# Substitutions in a nanobody against EutQ

The target is the ethanolamine utilization protein EutQ from Paracoccus, possibly a single domain of it.

Target sequence: MEIAPMDTPGVNAFLQDVVGADNPDKPITCGFFRLEASAEPLVYTYDYDETKLILEGEITVSDGTNSIDATAGDVLLLPKGATVTFTTKTAGKAYVCGARLRDTA

Starting nanobody, numbered sequentially rather than by an antibody scheme: EVQLVESGGGLVQTGDSLRLSCAASGSTSGIIYEAWFRQAPGKQRELVARVNYNDREYYADFAKVRFTISRDTAKQTVYLQMSSLRPEDTAVYYCAVRTRSGKYWGQGTQVTVSS

Predicted complex (target, then binder):
């Protein structure tokens, strides 16, 4: 499956929503995220909760205070309200599940 | 901070065309994408069309033939041209903008298509 580019300036990031529940009160959307080494970090502000399961490679996640170097098998919680920075030295791929509607990331 | 104001909605008949406008103001540097969503009564908000900072466009399947997103960067305005409108297009249409600091929504403009 081809993962669509996020088109964030200076950032080689990709996100493809695959499936989602159509529950108005409790939306869930799942998909795949890929980050490649980039000129700029990916800075993202969450208005929903999301989990990531790292599938391959490594992704560094920072909220300005704490930093986590995540590798395959690690599960991350990105809580609503957080502004986080994603980087990688090489590449990382994750399965994601967000409390949001499809195409709203 | 980005503020968005939609306009151009109204009551139209099946087969009519309508153009929606979304004026953006505030700190509009660093926009990643601009988009139109819609929400019909009792349904979830859904993407209609999106235009990314690099001018790449994306359309929902229902919109591919009948709707066109465009923008005027100098005026900080995004448009949705809707044609061949159908009763199922009846919804509140929302403008949205993604920046590095978050996602911003307008208050919406009602489009009602009578049969």

Every structure and every judgment of binding here comes from prediction, not measurement.

Step 1. With the starting nanobody as the baseline, R98->Y and K103->G in CDR3 sharply lower predicted affinity. In the baseline, R98 lies against target Y44 and hydrogen bonds to it and to the target's T45 backbone, while K103 bonds to the target's T104 backbone. The variant cannot be placed reliably. Losing these long hydrogen-bond donors may be the cause, but their effects cannot be separated.

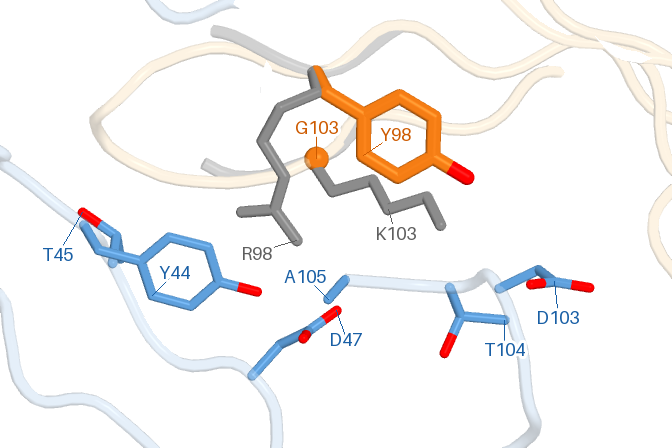
R98->Y and K103->G, laid onto the earlier pose near target Y44, T45 and T104, with old side chains gray, new ones orange and target residues blue. The close-ups each come from a single predicted structure, whose polar contacts are dashed; the text follows the consensus of the predictions, so the two can differ.

Step 2. For G102->S in CDR3, the predicted binding verdict is neutral. Glycine only grazes target T45, and serine finds no lasting partner. Binder I32 gains contact with target P9, while binder Y53 leaves target T8 and binder R100 loses its backbone bond to T45. The baseline stays.

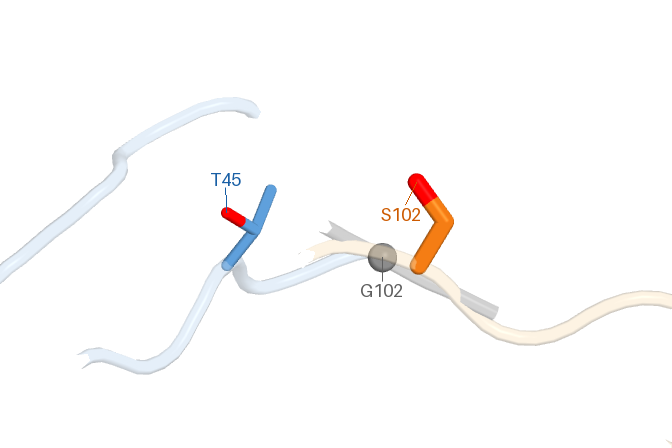
G102->S beside target T45.

Step 3. With S101->T in CDR3, the binder's modelled hold is essentially unchanged. Serine brushes target T45, whereas threonine bonds to it through its backbone. Binder R100 loses the equivalent bond, so the interaction seems merely to move along the loop. The substitution is not kept.

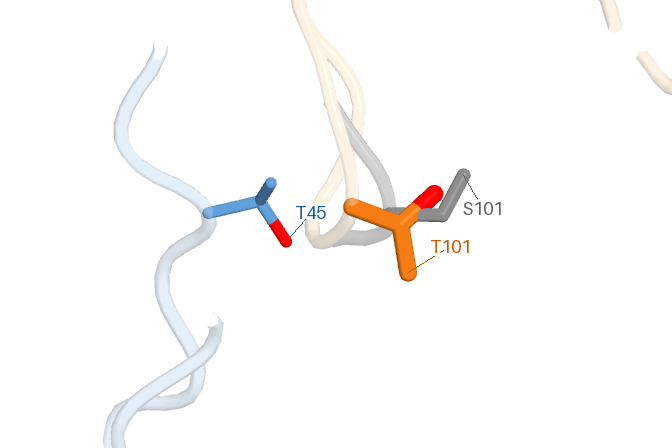
S101->T beside target T45.

Step 4. After N52->A in CDR2 and R100->L in CDR3, the binder is predicted to hold on about as tightly as the baseline. Alanine still touches target D7 but cannot form asparagine's hydrogen bond, and position 100 loses its backbone bond to target T45. The bond from binder N54 to D7 also goes, as do contacts with target T8. These losses appear affordable, but neither substitution is adopted.

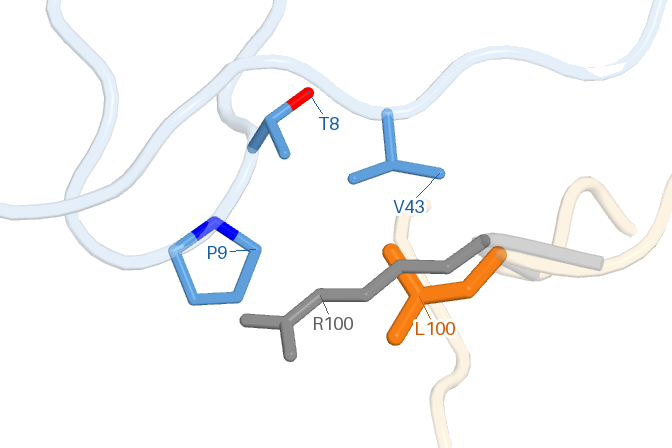
R100->L with target T8, P9 and V43.

Step 5. R56->Y in CDR2 is likely detrimental to binding, according to the prediction. Arginine forms a salt bridge with target D7, which uncharged tyrosine cannot reproduce, and the variant has no dependable pose. This suggests that positive charge near D7 helps to position the nanobody. R56 stays.

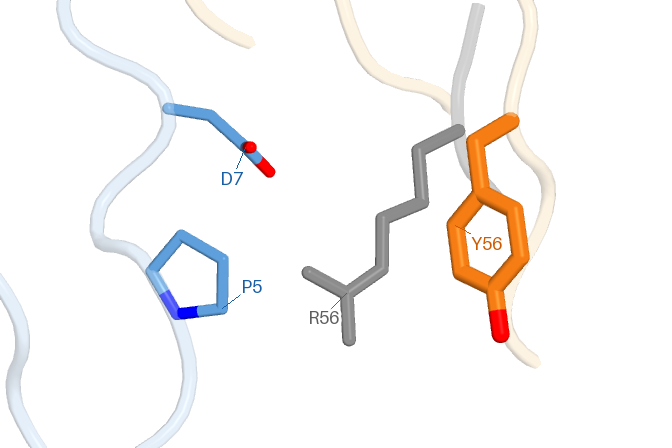
R56->Y near target P5 and D7.

Step 6. Against the same baseline, R98->V lowers predicted affinity, and the binder's placement becomes uncertain. Valine is short and nonpolar, so it cannot supply arginine's hydrogen bonds to target Y44 and T45. Because this substitution is made alone, it shows that R98 matters in its own right, and the arginine is retained.

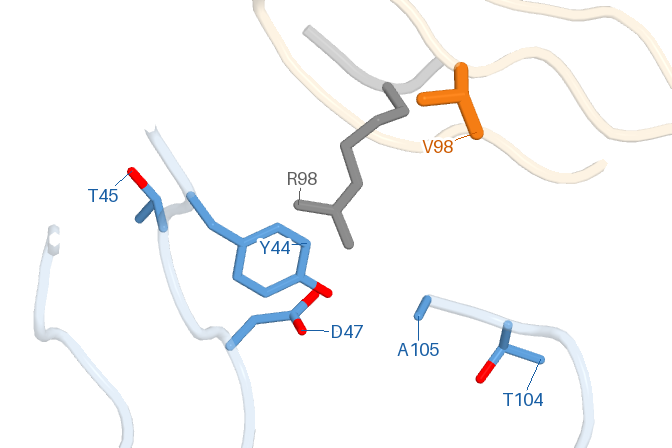
R98->V with target Y44, T45, D47, T104 and A105.

Step 7. For S101->L, the computed verdict is neutral. Leucine, like serine, only skims target T45, and binder I32 slips away from target T8. Extra hydrophobic bulk apparently finds nothing to fill here, so the baseline stands.

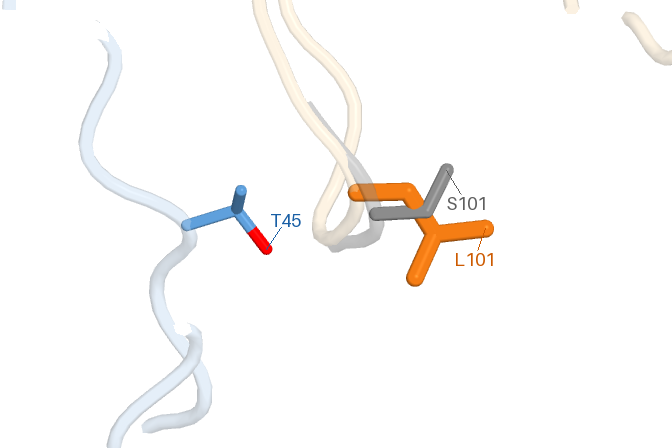
S101->L beside target T45.

Step 8. With K103->L, the binder's predicted hold tightens. Lysine's hydrogen bond to the target's T104 backbone gives way to leucine resting against T104, with a backbone bond to target D47. Binder R98 gains a salt bridge with D47 and contact with target A105, and framework R45 meets target L101, although binder I32 leaves target T8. A nonpolar side chain plausibly seats the binder better against the target's C-terminal tail. This variant becomes the baseline.

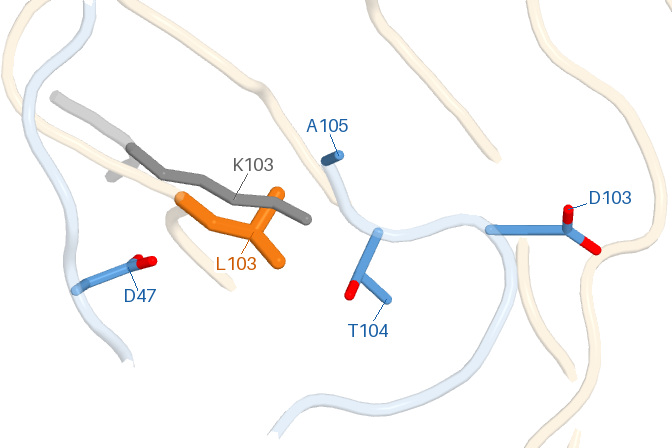
K103->L with target D47, D103, T104 and A105.

Step 9. After Y58->K in CDR2, the binder is expected to hold on about as tightly as the new baseline. Tyrosine's hydrogen bond to target D7 is exchanged for a salt bridge with target D103. Meanwhile, binder R98 and L103 lose their bonds to target D47. Gains and losses may cancel, and lysine is not kept.

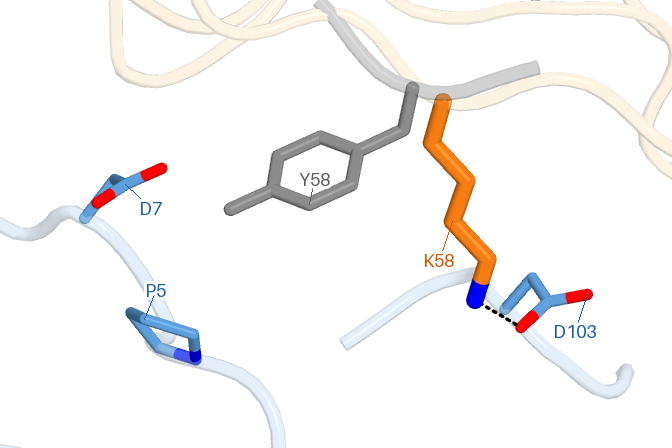
Y58->K with target P5, D7 and D103.

Step 10. Y58->R is predicted to be beneficial for binding. Where tyrosine offers target D7 a hydrogen bond, arginine forms a salt bridge and also bonds to the target's P5 backbone. Binder R50 and I32 engage D7 as binder N54 and R56 lose contacts there, and framework F37 settles against target D103. Since lysine brings no gain, arginine's broad, hydrogen-bonding tip probably matters beyond its charge. The baseline now carries K103->L and Y58->R.

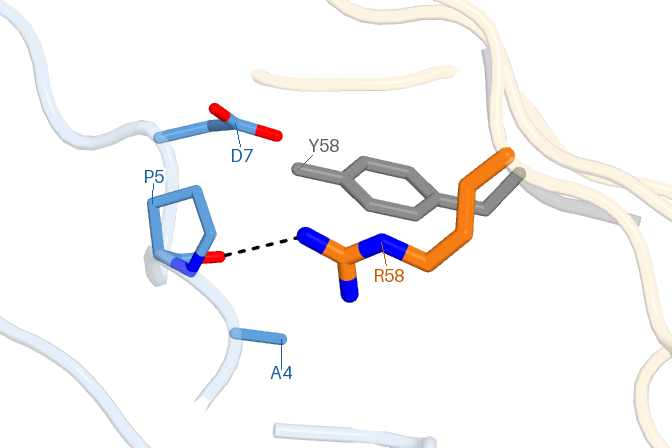
Y58->R with target A4, P5 and D7.

Step 11. Relative to this baseline, L103->D greatly lowers predicted affinity. Leucine lies against target T104, whereas the aspartate variant yields no trustworthy pose. Aspartate removes nonpolar surface and puts a negative charge near target D47, where repulsion is plausible. Leucine stays.

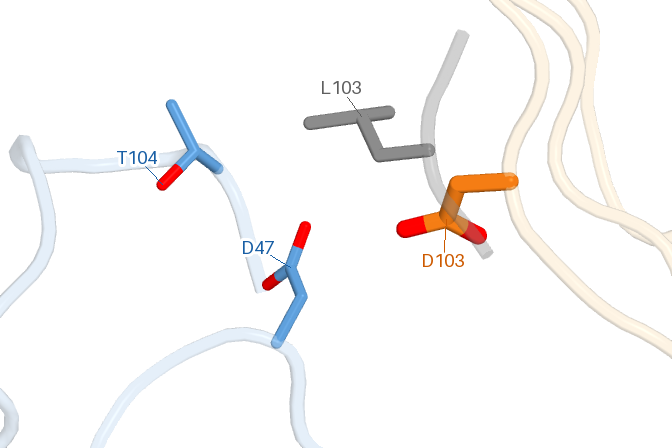
L103->D near target D47 and T104.

Step 12. For R98->S with L103->Y, the modelled verdict is unfavorable. Tyrosine preserves leucine's contact with target T104. Serine, however, only grazes target A105 and loses arginine's hydrogen bonds to target Y44 and the T104 backbone. Step 6 makes the loss of R98 the likelier cause, though tyrosine is not tested alone. Both are discarded.

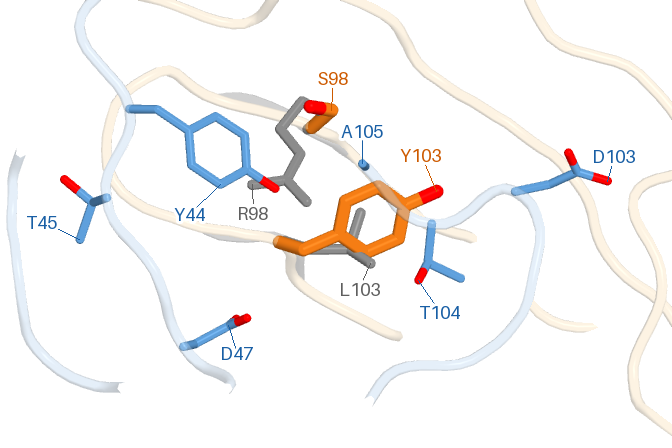
L103->Y and R98->S with target Y44, T45, D47, T104 and A105.

Step 13. With R58->L and R100->L, the predicted hold loosens. Position 100 is marginal before and after, but L58 loses arginine's links to target P5 and D7. Binder R50 and I32 also release D7, while binder N54 returns to it. R100->L is tolerated within the pair in step 4, which points tentatively to position 58. The baseline is unchanged.

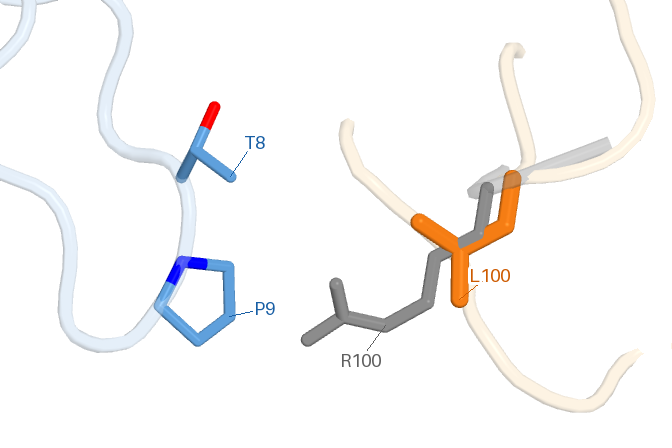
R100->L near target T8 and P9.

Step 14. After Y53->H in CDR2, the binder holds on about as tightly as the baseline in the model. Both rings lie against target P9, and histidine adds a hydrogen bond to the target's D7 backbone. The contacts do not explain why this brings no gain. Tyrosine remains.

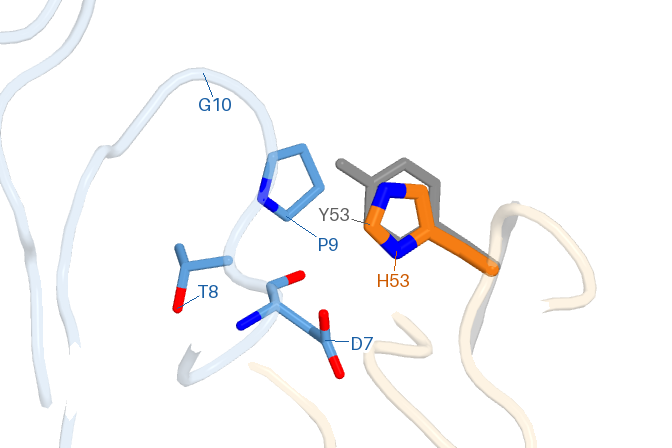
Y53->H beside target D7, T8, P9 and G10.

Step 15. I32->L in CDR1 is predicted to be neutral for binding. Isoleucine touches target D7, while leucine only just reaches target P9. Binder R50 and R58 lose their salt bridges with D7, but binder N54 bonds to it and binder Y53 meets target T8. D7 seems able to trade partners at little cost. The substitution is not carried forward.

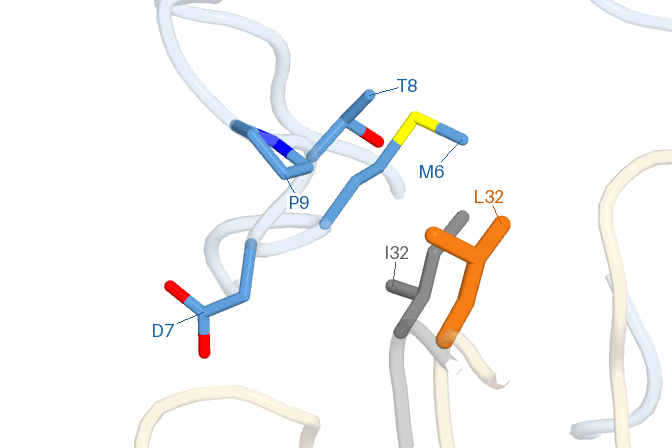
I32->L beside target M6, D7, T8 and P9.

Step 16. Compared with the baseline, R58->M lowers computed affinity. Methionine is long but uncharged, and it merely brushes target A4, giving up the bonds to target P5 and D7. Binder N54 and R56 take over at D7 from R50 and I32, and framework F37 loses target D103. Length alone appears insufficient, so R58 stays.

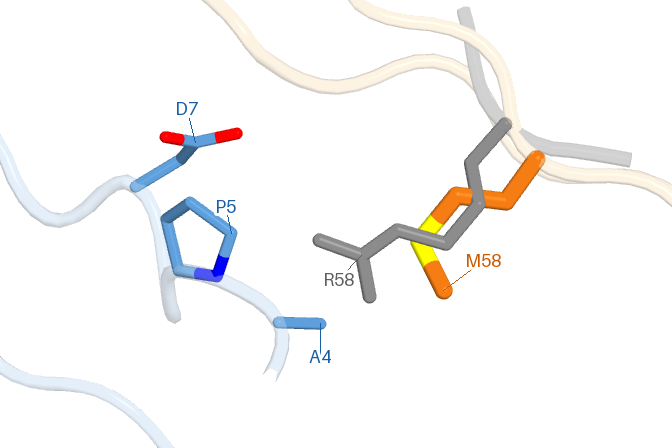
R58->M with target A4, P5 and D7.

Step 17. For Y33->H in CDR1 with L103->Q, the predicted verdict is strongly unfavorable. Tyrosine bonds to the backbone of target T104 and A105, but the shorter histidine reaches only A105. Glutamine keeps leucine's T104 contact and adds a backbone bond to target D47. Farther away, binder R58 loses target P5, and target D7 changes partners. Either substitution could be responsible, and neither is kept.

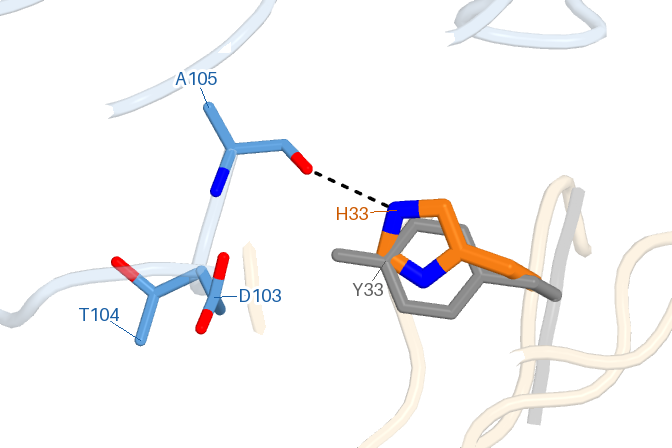
Y33->H with target D103, T104 and A105.

Step 18. With N52->A and S101->A, the modelled hold tightens. A52 touches target D7 without asparagine's hydrogen bond, and A101 grazes target T45 much as serine does. Binder R50 gains a bond to the target's M6 backbone, and binder R56 forms a salt bridge with D7 as R58 gives one up. A smaller residue at 52 may leave these arginines more room, but N52->A brings no gain alongside R100->L in step 4, and neither alanine is tested alone. Both are carried forward.

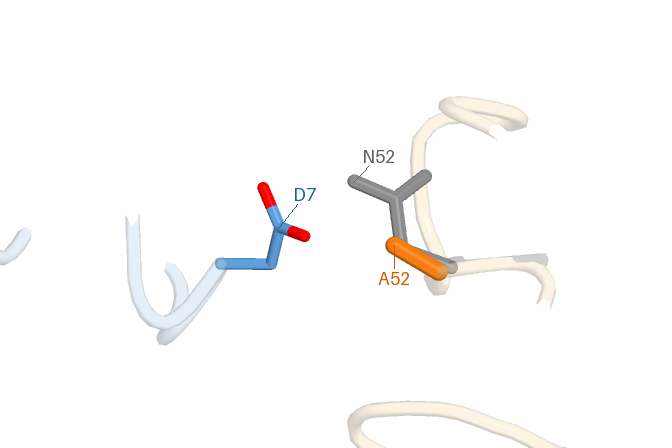
N52->A beside target D7.

The best design combines N52->A, Y58->R, S101->A and K103->L. It is predicted to bind far better than the starting nanobody, with a confidently modelled interface.

Final sequence: EVQLVESGGGLVQTGDSLRLSCAASGSTSGIIYEAWFRQAPGKQRELVARVAYNDRERYADFAKVRFTISRDTAKQTVYLQMSSLRPEDTAVYYCAVRTRAGLYWGQGTQVTVSS

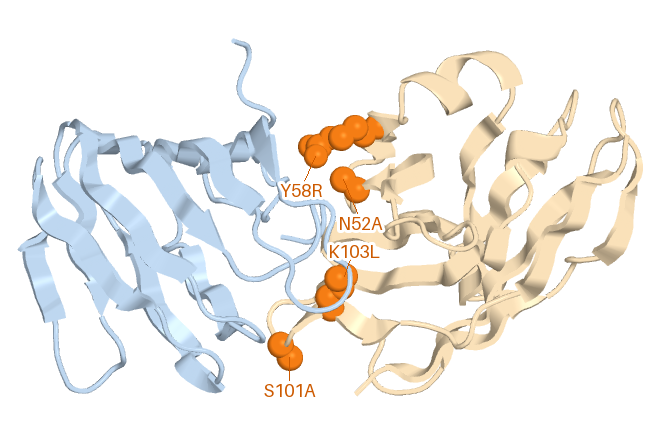
The final complex, with the target pale blue, the binder pale orange and side chains that differ from the start as orange spheres.

The predictions favor a binder that grips both ends of this target. At the N-terminal loop, they favor arginines at binder positions 50, 56 and 58, which together pair with target D7 and bond to the backbone of target P5 and M6. Which arginine takes D7 can vary. Alanine is accommodated at binder position 52, and either tested ring at 53 can cover target P9.

At the C-terminal tail, they favor binder Y33 bonding to the backbone of target T104 and A105, leucine at binder position 103 against T104, and binder R98 linking the tail to target Y44. Framework F37, Q44, R45, L47 and W105 add contacts along target L101, D103 and T104.

The changes to avoid are replacing binder R56 or R98 with uncharged residues, putting a nonpolar side chain at 58, placing an acid at 103, and combining Y33->H with L103->Q. Binder positions 32, 101 and 102 appear tolerant, but the leucine, threonine and serine tried there offer no predicted gain.